Designing a nanobody against a Massilia phage tail assembly protein

The target is a phage tail assembly protein from Massilia, or possibly one domain of it: MAKTSNVKMSADGSAADITLTKPLNIDGTNVGALRMREPTVDDQLVHDLTNGSDAAREVEFMAKLCGLAPSNLRAMGLRDYRRVQEAFQLFID

The starting nanobody, numbered sequentially along its chain, is: EVQLVESGGGLVQPGGSLRLSCAASGFSLFFFVRAWFRQAPGKEREFVAESSSDGNTNYGASVVGRFTMSRDDSKNTVYLQMNSLRAEDTAVYYCAAKFSLDPRGSYLYWGQGTLVTVSS

Modelled complex:
Amino acid sequence: MAKTSNVKMSADGSAADITLTKPLNIDGTNVGALRMREPTVDDQLVHDLTNGSDAAREVEFMAKLCGLAPSNLRAMGLRDYRRVQEAFQLFID
Amino acid sequence: EVQLVESGGGLVQPGGSLRLSCAASGFSLFFFVRAWFRQAPGKEREFVAESSSDGNTNYGASVVGRFTMSRDDSKNTVYLQMNSLRAEDTAVYYCAAKFSLDPRGSYLYWGQGTLVTVSS
Repeated sequence: MAKTSNVKMSADGSAADITLTKPLNIDGTNVGALRMREPTVDDQLVHDLTNGSDAAREVEFMAKLCGLAPSNLRAMGLRDYRRVQEAFQLFID
Repeated sequence: EVQLVESGGGLVQPGGSLRLSCAASGFSLFFFVRAWFRQAPGKEREFVAESSSDGNTNYGASVVGRFTMSRDDSKNTVYLQMNSLRAEDTAVYYCAAKFSLDPRGSYLYWGQGTLVTVSS
């Protein structure tokens, strides 16, 4: 697990906070950080209905965990998207 | 914890066929790139096949035309159909997984391996 100040697990382990290198526009508001919630069993069941390429399904799943639309994450730079992936790893490693 | 377990290895004669399986547990890997690698004694680990992020399957030059990779995401399992086996295919075969949007190509999860021996 990569150690970084840009991705931090909450004290109770229920979420991860992600600091972005560039603000992300979400419905007209620029945000500098995201919060990923812990994936649940229900999240695994729902993902079985997702269609598309592996990459499209990955983005859809990550967006759901962050409470965002996939289009929000699709606009993200790859450096910041790697931080989203790092946050996800904290929950499944 | 995500775990990958290979099965289906064994002893086979040259020209024969085997089908390897790799079941994942702990989390569904439906959006991950899944891959096969192999390592023969005294050699470096060699890429065999991967299911790419755009849905295409890529093969190593030494196996193209003879091996076919497939996946069944409903069972969280990938397969490697190995045909026209040769002595040089003898190796421990490993399955692996990585994020689909991973520009560095680093595989995060690895199985323990299953031995394939091709011998008369």

All structures and outcomes here are a computer model's predictions, plausible but untested by experiment.

What happens when the binder changes phenylalanine 30 to tyrosine, aspartate 54 to glycine, serine 100 to glutamine and aspartate 102 to asparagine? The variant ranks far worse than the starting design, which remains the incumbent, the best design so far. Originally, Phe30 in CDR1 rests against the target's His47 and Phe61, and Ser100 in CDR3 against its Asp54 and Ala55, while the two binder aspartates only graze the surface. The variant cannot be placed reliably on the target, so the contacts do not reveal which substitution is responsible.

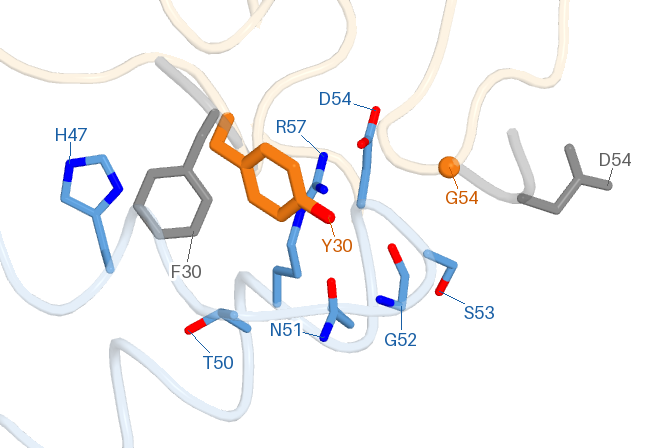
Phenylalanine 30 to tyrosine and aspartate 54 to glycine are overlaid on the earlier pose near target His47, Ser53 and Arg57, with old side chains gray, new ones orange and target residues blue. Each close-up shows one of several predicted models, with close polar atoms joined by dashes; a bond that most other predictions lack is treated as absent in the text.

How does serine 100 to alanine fare alone? It ranks about level, and the incumbent stays. Like serine, alanine lies against the target's Asp54 and Ala55 and hydrogen-bonds through its backbone to Glu58, which suggests that the hydroxyl is dispensable.

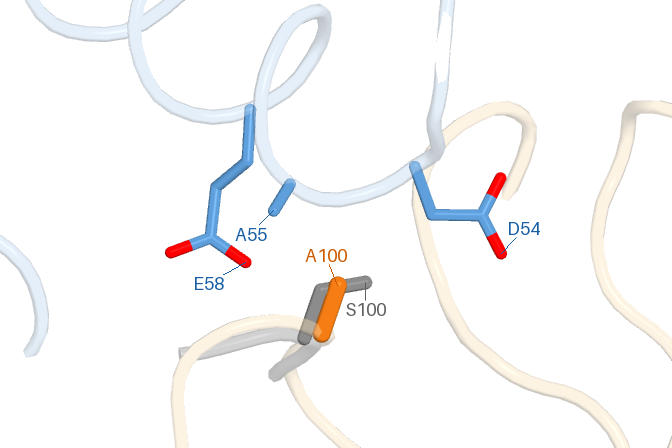
Serine 100 to alanine is shown beside target Asp54, Ala55 and Glu58.

What about phenylalanine 27 to serine, aspartate 54 to leucine, phenylalanine 99 to leucine and arginine 104 to glutamate? Together they bring a large predicted loss. In the incumbent, Phe27 in CDR1 covers the target's Gln44, Phe61, Phe88 and Ile92, while Phe99 in CDR3 covers its Glu58, Met62, Gln85, Phe88 and Gln89. Removing both rings may strip away much of the hydrophobic packing, but with four substitutions and no dependable model of the complex, the cause is uncertain.

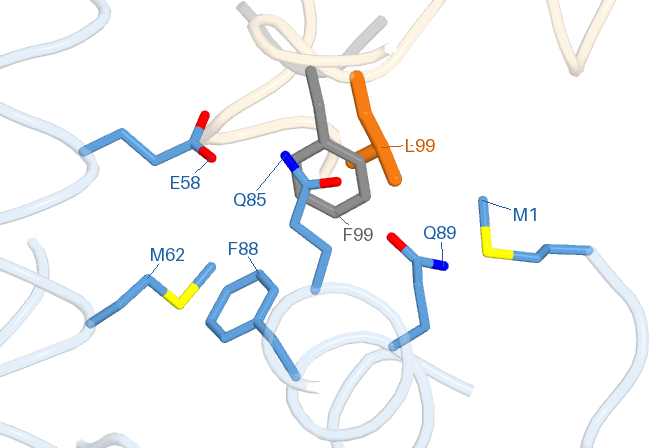
Phenylalanine 99 to leucine is shown with target Glu58, Met62, Gln85, Phe88 and Gln89.

What follows from phenylalanine 27 to tryptophan with phenylalanine 32 to lysine? This variant is predicted to bind far worse, and its position on the target is unresolved. Both original CDR1 rings touch the target's Phe88. Tryptophan may be too bulky here, or lysine's charge may suit the nonpolar surface poorly; this step cannot separate the two.

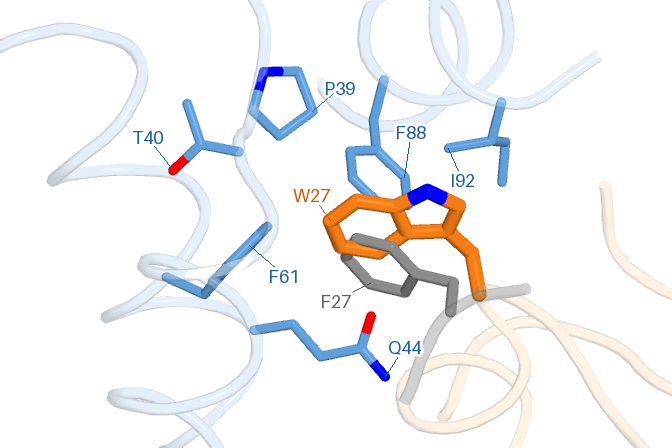
Phenylalanine 27 to tryptophan appears among target Gln44, Phe61, Phe88 and Ile92.

How does the design respond to leucine 29 to arginine, also in CDR1? It scores below the incumbent. Leu29 has no consistent partner, whereas arginine forms a salt bridge with the target's Asp48, which binder Phe30 now touches too. However, the binder's Phe30, Phe31 and Phe32 lose their packing against target Phe61, Arg57 and Phe88, respectively. The new charge pair seems to cost more in neighboring contacts than it returns.

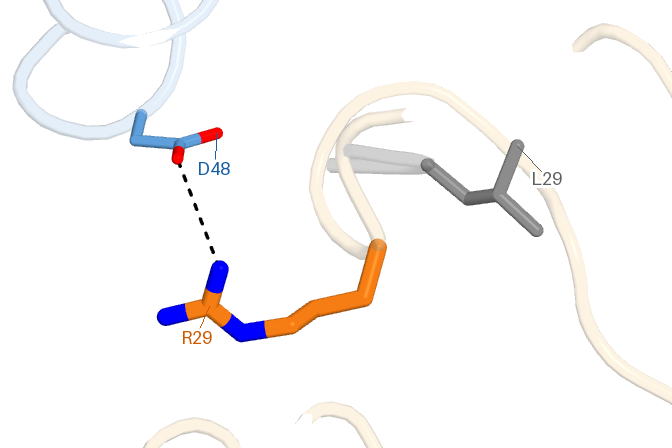
Leucine 29 to arginine is shown with target Asp48.

And if leucine 29 to arginine comes with leucine 101 to isoleucine? The pair ranks worse than the incumbent and is dropped. In CDR3, Ile101 keeps leucine's contacts and adds packing against the target's Glu58, while Arg29 again pairs with its Asp48. Yet the binder's Phe31, Phe32 and Leu108 come away from target Arg57, Phe88 and Gln89, respectively, losses that may outweigh the additions.

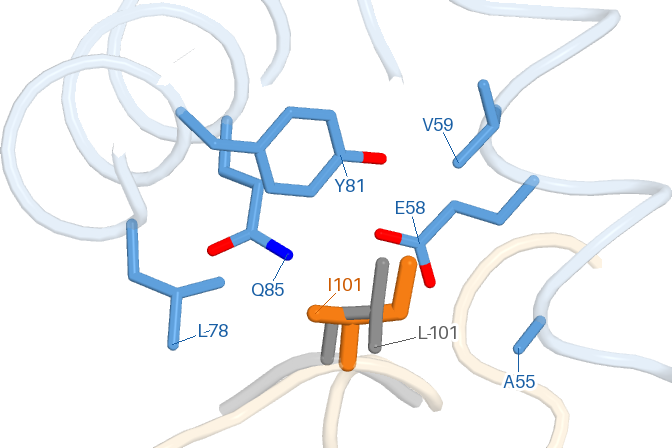
Leucine 101 to isoleucine appears beside target Ala55, Glu58, Tyr81 and Gln85.

What does phenylalanine 27 to histidine do by itself? It is predicted to destabilize the complex, so the starting design stands. Histidine still reaches the target's Ile92 but gives up Gln44, Phe61 and Phe88. The smaller, more polar ring apparently leaves this largely hydrophobic patch less well covered.

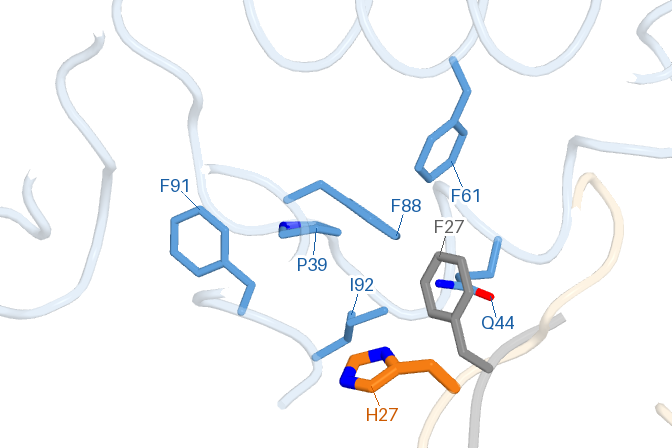
Phenylalanine 27 to histidine is shown among target Gln44, Phe61, Phe88 and Ile92.

What comes of combining phenylalanine 27 to isoleucine, serine 51 to alanine, serine 53 to threonine and phenylalanine 99 to tryptophan? The result scores far below the incumbent. Both broadly packed phenylalanines change shape, and CDR2 changes where binder Ser53 makes backbone hydrogen bonds with the target's Asp54 and Ala55. Poorer fit is plausible, but no trustworthy arrangement of the complex emerges to show where.

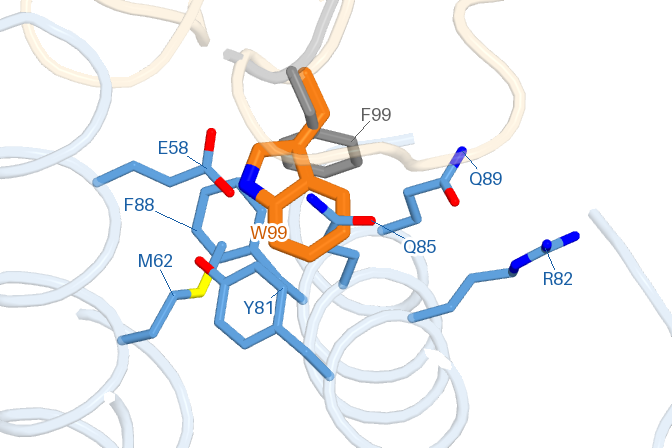
Phenylalanine 99 to tryptophan is overlaid on the earlier pose near target Glu58, Met62, Gln85 and Phe88.

How do phenylalanine 27 to histidine, phenylalanine 32 to proline, valine 33 to isoleucine and serine 100 to alanine perform together? They are predicted to bind better, and all four pass into a new incumbent. His27 again keeps only the target's Ile92, but now binder Phe30 takes over the packing against Gln44 and Phe88. Position 32 trades the target's Phe88 for its Asp54, which Ile33 also brushes. Ala100 retains target Asp54 and the backbone bond to Glu58, though not Ala55.

Elsewhere, binder Tyr109 gains packing against target Asp93, and binder Phe31 leaves target Arg57, Glu58 and Phe61. Proline's restricted backbone may reshape CDR1 so that Phe30 compensates for the lost phenylalanine at 27, although this step credits no single substitution.

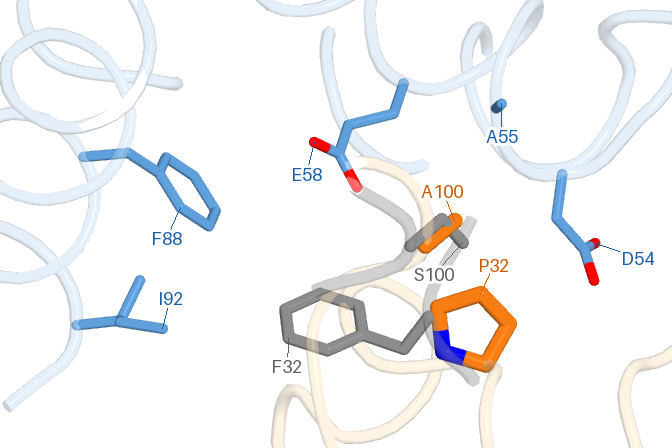
Serine 100 to alanine and phenylalanine 32 to proline appear with target Asp54, Ala55, Glu58 and Phe88.

What is the effect of serine 53 to proline in CDR2? It is a predicted loss. The binder's Ser53 hydrogen-bonds to the target's Asp54 through both backbone and side chain, whereas proline merely leans against it. Proline has neither a hydroxyl nor a backbone amide hydrogen to offer a carboxylate, which probably explains the result.

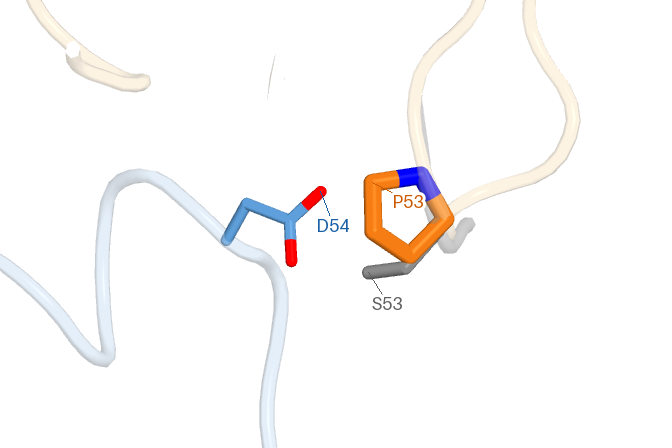
Serine 53 to proline is shown beside target Asp54.

What about changing the binder's aspartate 54 to lysine? The ranking is essentially unchanged, and aspartate stays. The binder's Asp54 lies near the target's own Asp54, placing like charges together, while lysine only skims the target's Gly52 and Ser53. Lysine finds no salt bridge, and the repulsion it relieves may be minor.

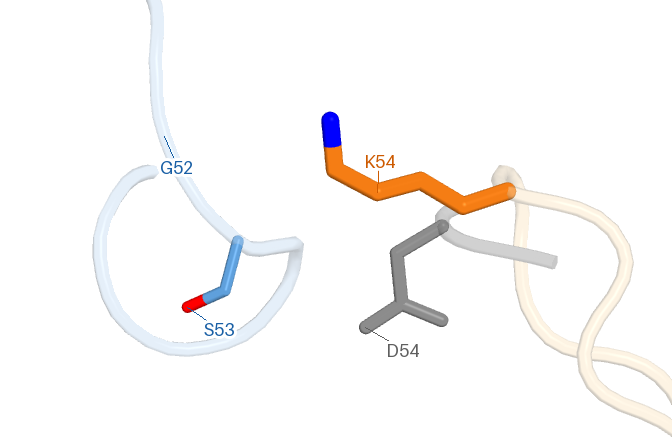
Aspartate 54 to lysine appears near target Gly52 and Ser53.

How does the design fare with phenylalanine 99 to leucine and leucine 108 to methionine, both in CDR3? It ranks far worse. Leu99 keeps most of the ring's partners but loses the target's Gln89, against which Met108 now settles. Binder Tyr109 shifts its packing from target Asp93 to Ile92, and binder His27 loses Ile92. Leucine may fill the site less fully than a broad aromatic ring, though methionine could share the blame.

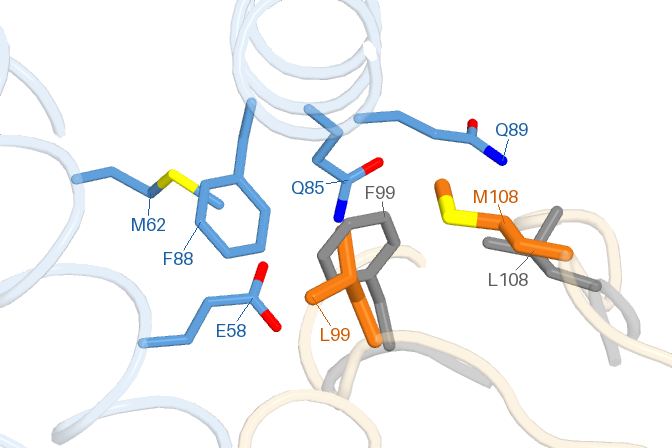
Phenylalanine 99 to leucine and leucine 108 to methionine are shown with target Met62, Gln85, Phe88 and Gln89.

What does leucine 101 to isoleucine do on its own? It is predicted to stabilize the complex and joins the incumbent. Isoleucine preserves the packing against the target's Ala55 and Tyr81 and the backbone hydrogen bonds to its Glu58 and Gln85, and it also presses against Glu58. Branching nearer the backbone seems to fit this spot more snugly, a benefit not apparent when it accompanies Arg29 in the starting design.

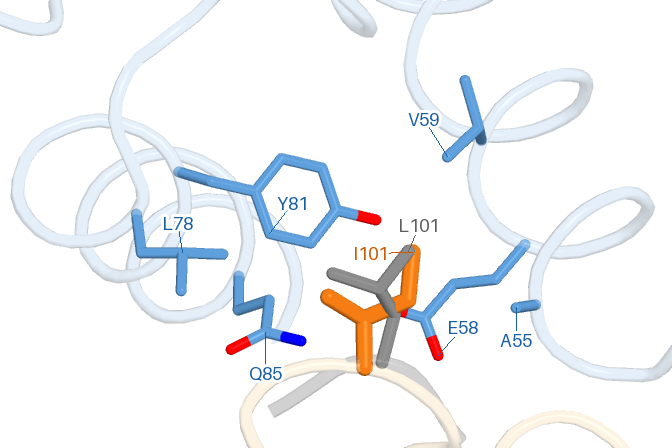
Leucine 101 to isoleucine is shown among target Ala55, Glu58, Tyr81 and Gln85.

And isoleucine 101 to tryptophan? That brings a large predicted loss. Tryptophan touches the target's Leu78 and Tyr81 but gives up the packing against Ala55 and Glu58, along with the backbone bonds to Glu58 and Gln85. The binder's Asp54 also approaches the target's Asp54. The bulky ring probably pushes the CDR3 backbone away from its partners.

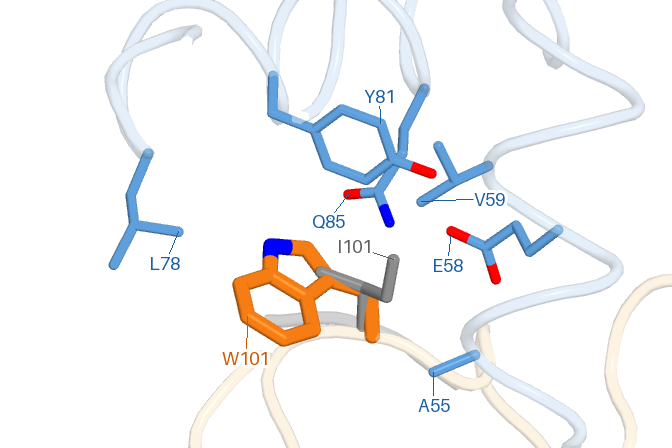
Isoleucine 101 to tryptophan appears with target Ala55, Glu58, Leu78, Tyr81 and Gln85.

What happens on changing proline 32 to tyrosine? The variant is predicted to bind far worse. Pro32 sits against the target's Asp54, but with tyrosine the binder has no convincing placement. Since the starting design accommodates phenylalanine here, size alone is an incomplete explanation; the altered CDR1 may have come to depend on proline.

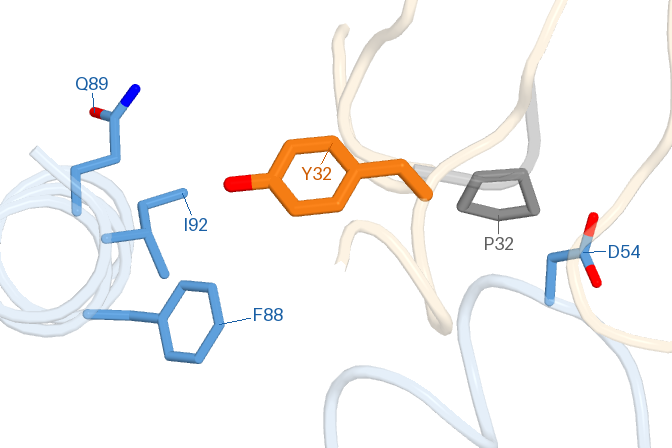
Proline 32 to tyrosine is shown with target Asp54, Phe88, Gln89 and Ile92.

How does tyrosine 109 to lysine, at the end of CDR3, compare? It scores below the incumbent. Tyrosine's hydrogen bond to the target's Asp93 becomes a salt bridge. A flexible lysine pays a price for shedding water and holding still, which may make it a poorer partner here than the rigid ring despite its complementary charge.

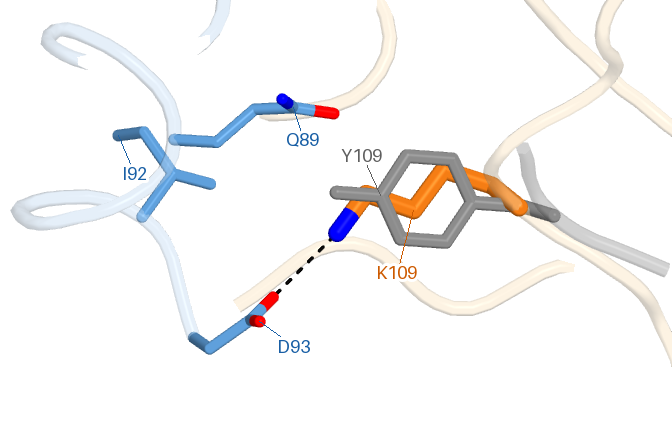
Tyrosine 109 to lysine appears beside target Gln89, Ile92 and Asp93.

What about proline 32 to alanine? It ranks far worse, so proline stays. Alanine still touches the target's Asp54, so that contact does not explain the drop. The binder's Asp54 now lies against the same target residue, gaining a backbone hydrogen bond but bringing negative charges together. Alongside the tyrosine result, this suggests that proline matters for the shape it gives the loop.

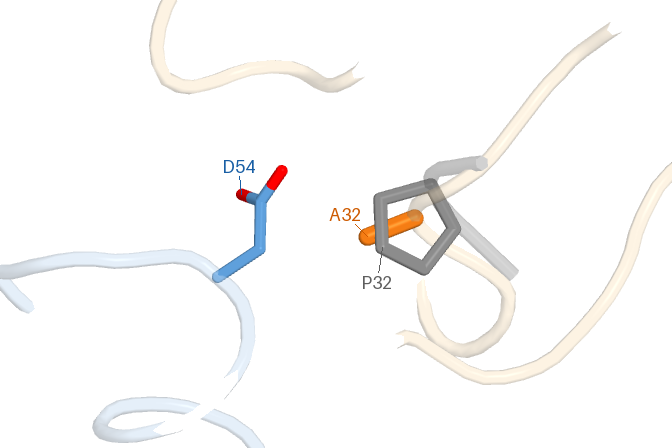
Proline 32 to alanine is shown next to target Asp54.

What does leucine 29 to arginine do in the present incumbent? Here it is a predicted gain and is carried forward. Leucine only brushes the target's His47 and Asp48, whereas arginine lies along Gln44 and Asp48 and forms a salt bridge with the latter. Binder Asp54 also gains a hydrogen bond to the backbone of target Asp54, despite their neighboring like charges. Unlike in the earlier steps with Arg29, no packing is lost elsewhere, so the remodelled CDR1 appears able to accommodate the salt bridge.

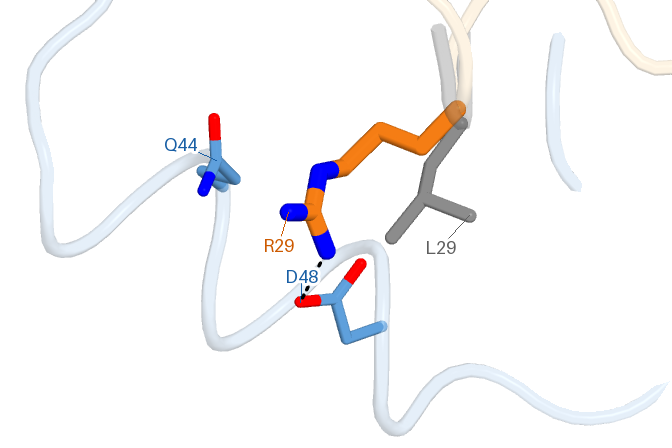
Leucine 29 to arginine appears with target Gln44 and Asp48.

What results from lysine 98 to arginine with leucine 108 to aspartate? This CDR3 pair ranks better, and both are kept. Leu108 hardly reaches the target's Gln89, while aspartate hydrogen-bonds to it and forms a salt bridge with target Arg82. Binder Pro103 gains packing against target Gln85, and binder Tyr109 a hydrogen bond to Gln89. Neither residue at 98 has a lasting target contact, so Asp108 is the likelier contributor, but Arg98 could act indirectly and neither is tested alone.

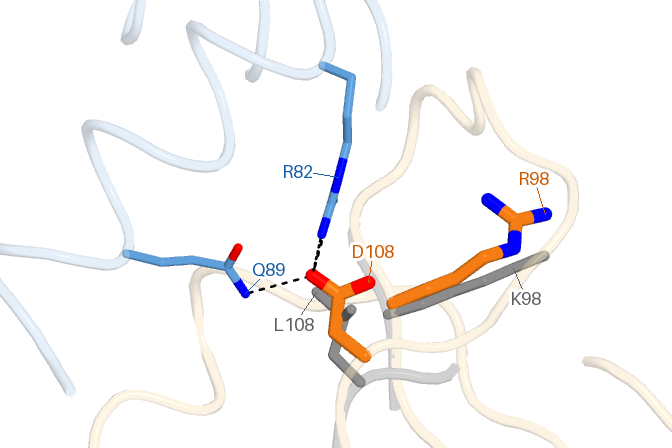
Leucine 108 to aspartate and lysine 98 to arginine are shown with target Arg82 and Gln89.

This incumbent is the best design overall. It carries His27, Arg29, Pro32, Ile33, Arg98, Ala100, Ile101 and Asp108, ranks far better than the start, and has a confidently modelled interface.

Its sequence is: EVQLVESGGGLVQPGGSLRLSCAASGHSRFFPIRAWFRQAPGKEREFVAESSSDGNTNYGASVVGRFTMSRDDSKNTVYLQMNSLRAEDTAVYYCAARFAIDPRGSYDYWGQGTLVTVSS

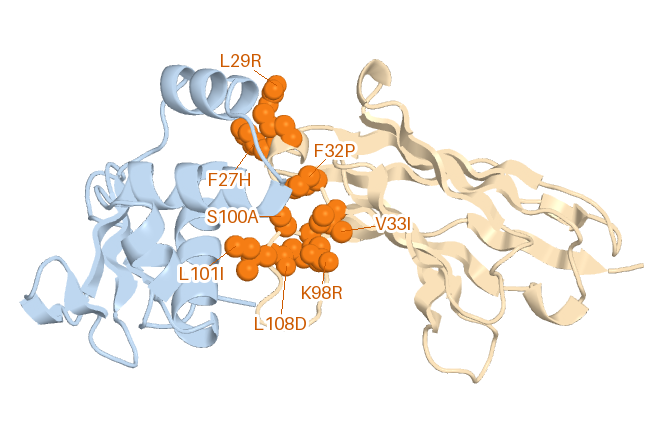
The whole final complex shows the target in pale blue and the binder in pale orange, with side chains that differ from the start as orange spheres.

What, then, does this target want from a binder? The predictions favor hydrophobic cover for its helices. Binder Phe30 lies on the target's Gln44, His47, Phe61 and Phe88, and binder Phe99 spans Glu58, Met62, Gln85, Phe88 and Gln89. A small residue at binder position 100, either serine or alanine, and isoleucine at 101 suit a CDR3 backbone that hydrogen-bonds to target Glu58 and Gln85. Beside the target's Asp54, the favored binder residues are proline at 32 and a hydrogen-bond donor such as serine at 53.

Around this core, the predictions favor matched polar partners: binder Arg29 for target Asp48, Tyr109 for target Gln89 and Asp93, and Asp108, introduced together with Arg98, for target Arg82 and Gln89. They disfavor tryptophan at 101, proline at 53, lysine at 109 and replacing Pro32, and every combination that replaces Phe99 ranks far worse. A new salt bridge alone does not ensure a predicted gain, and context matters: His27 and Arg29 appear in better-ranked designs only when the rest of CDR1 keeps the target's aromatic patch covered.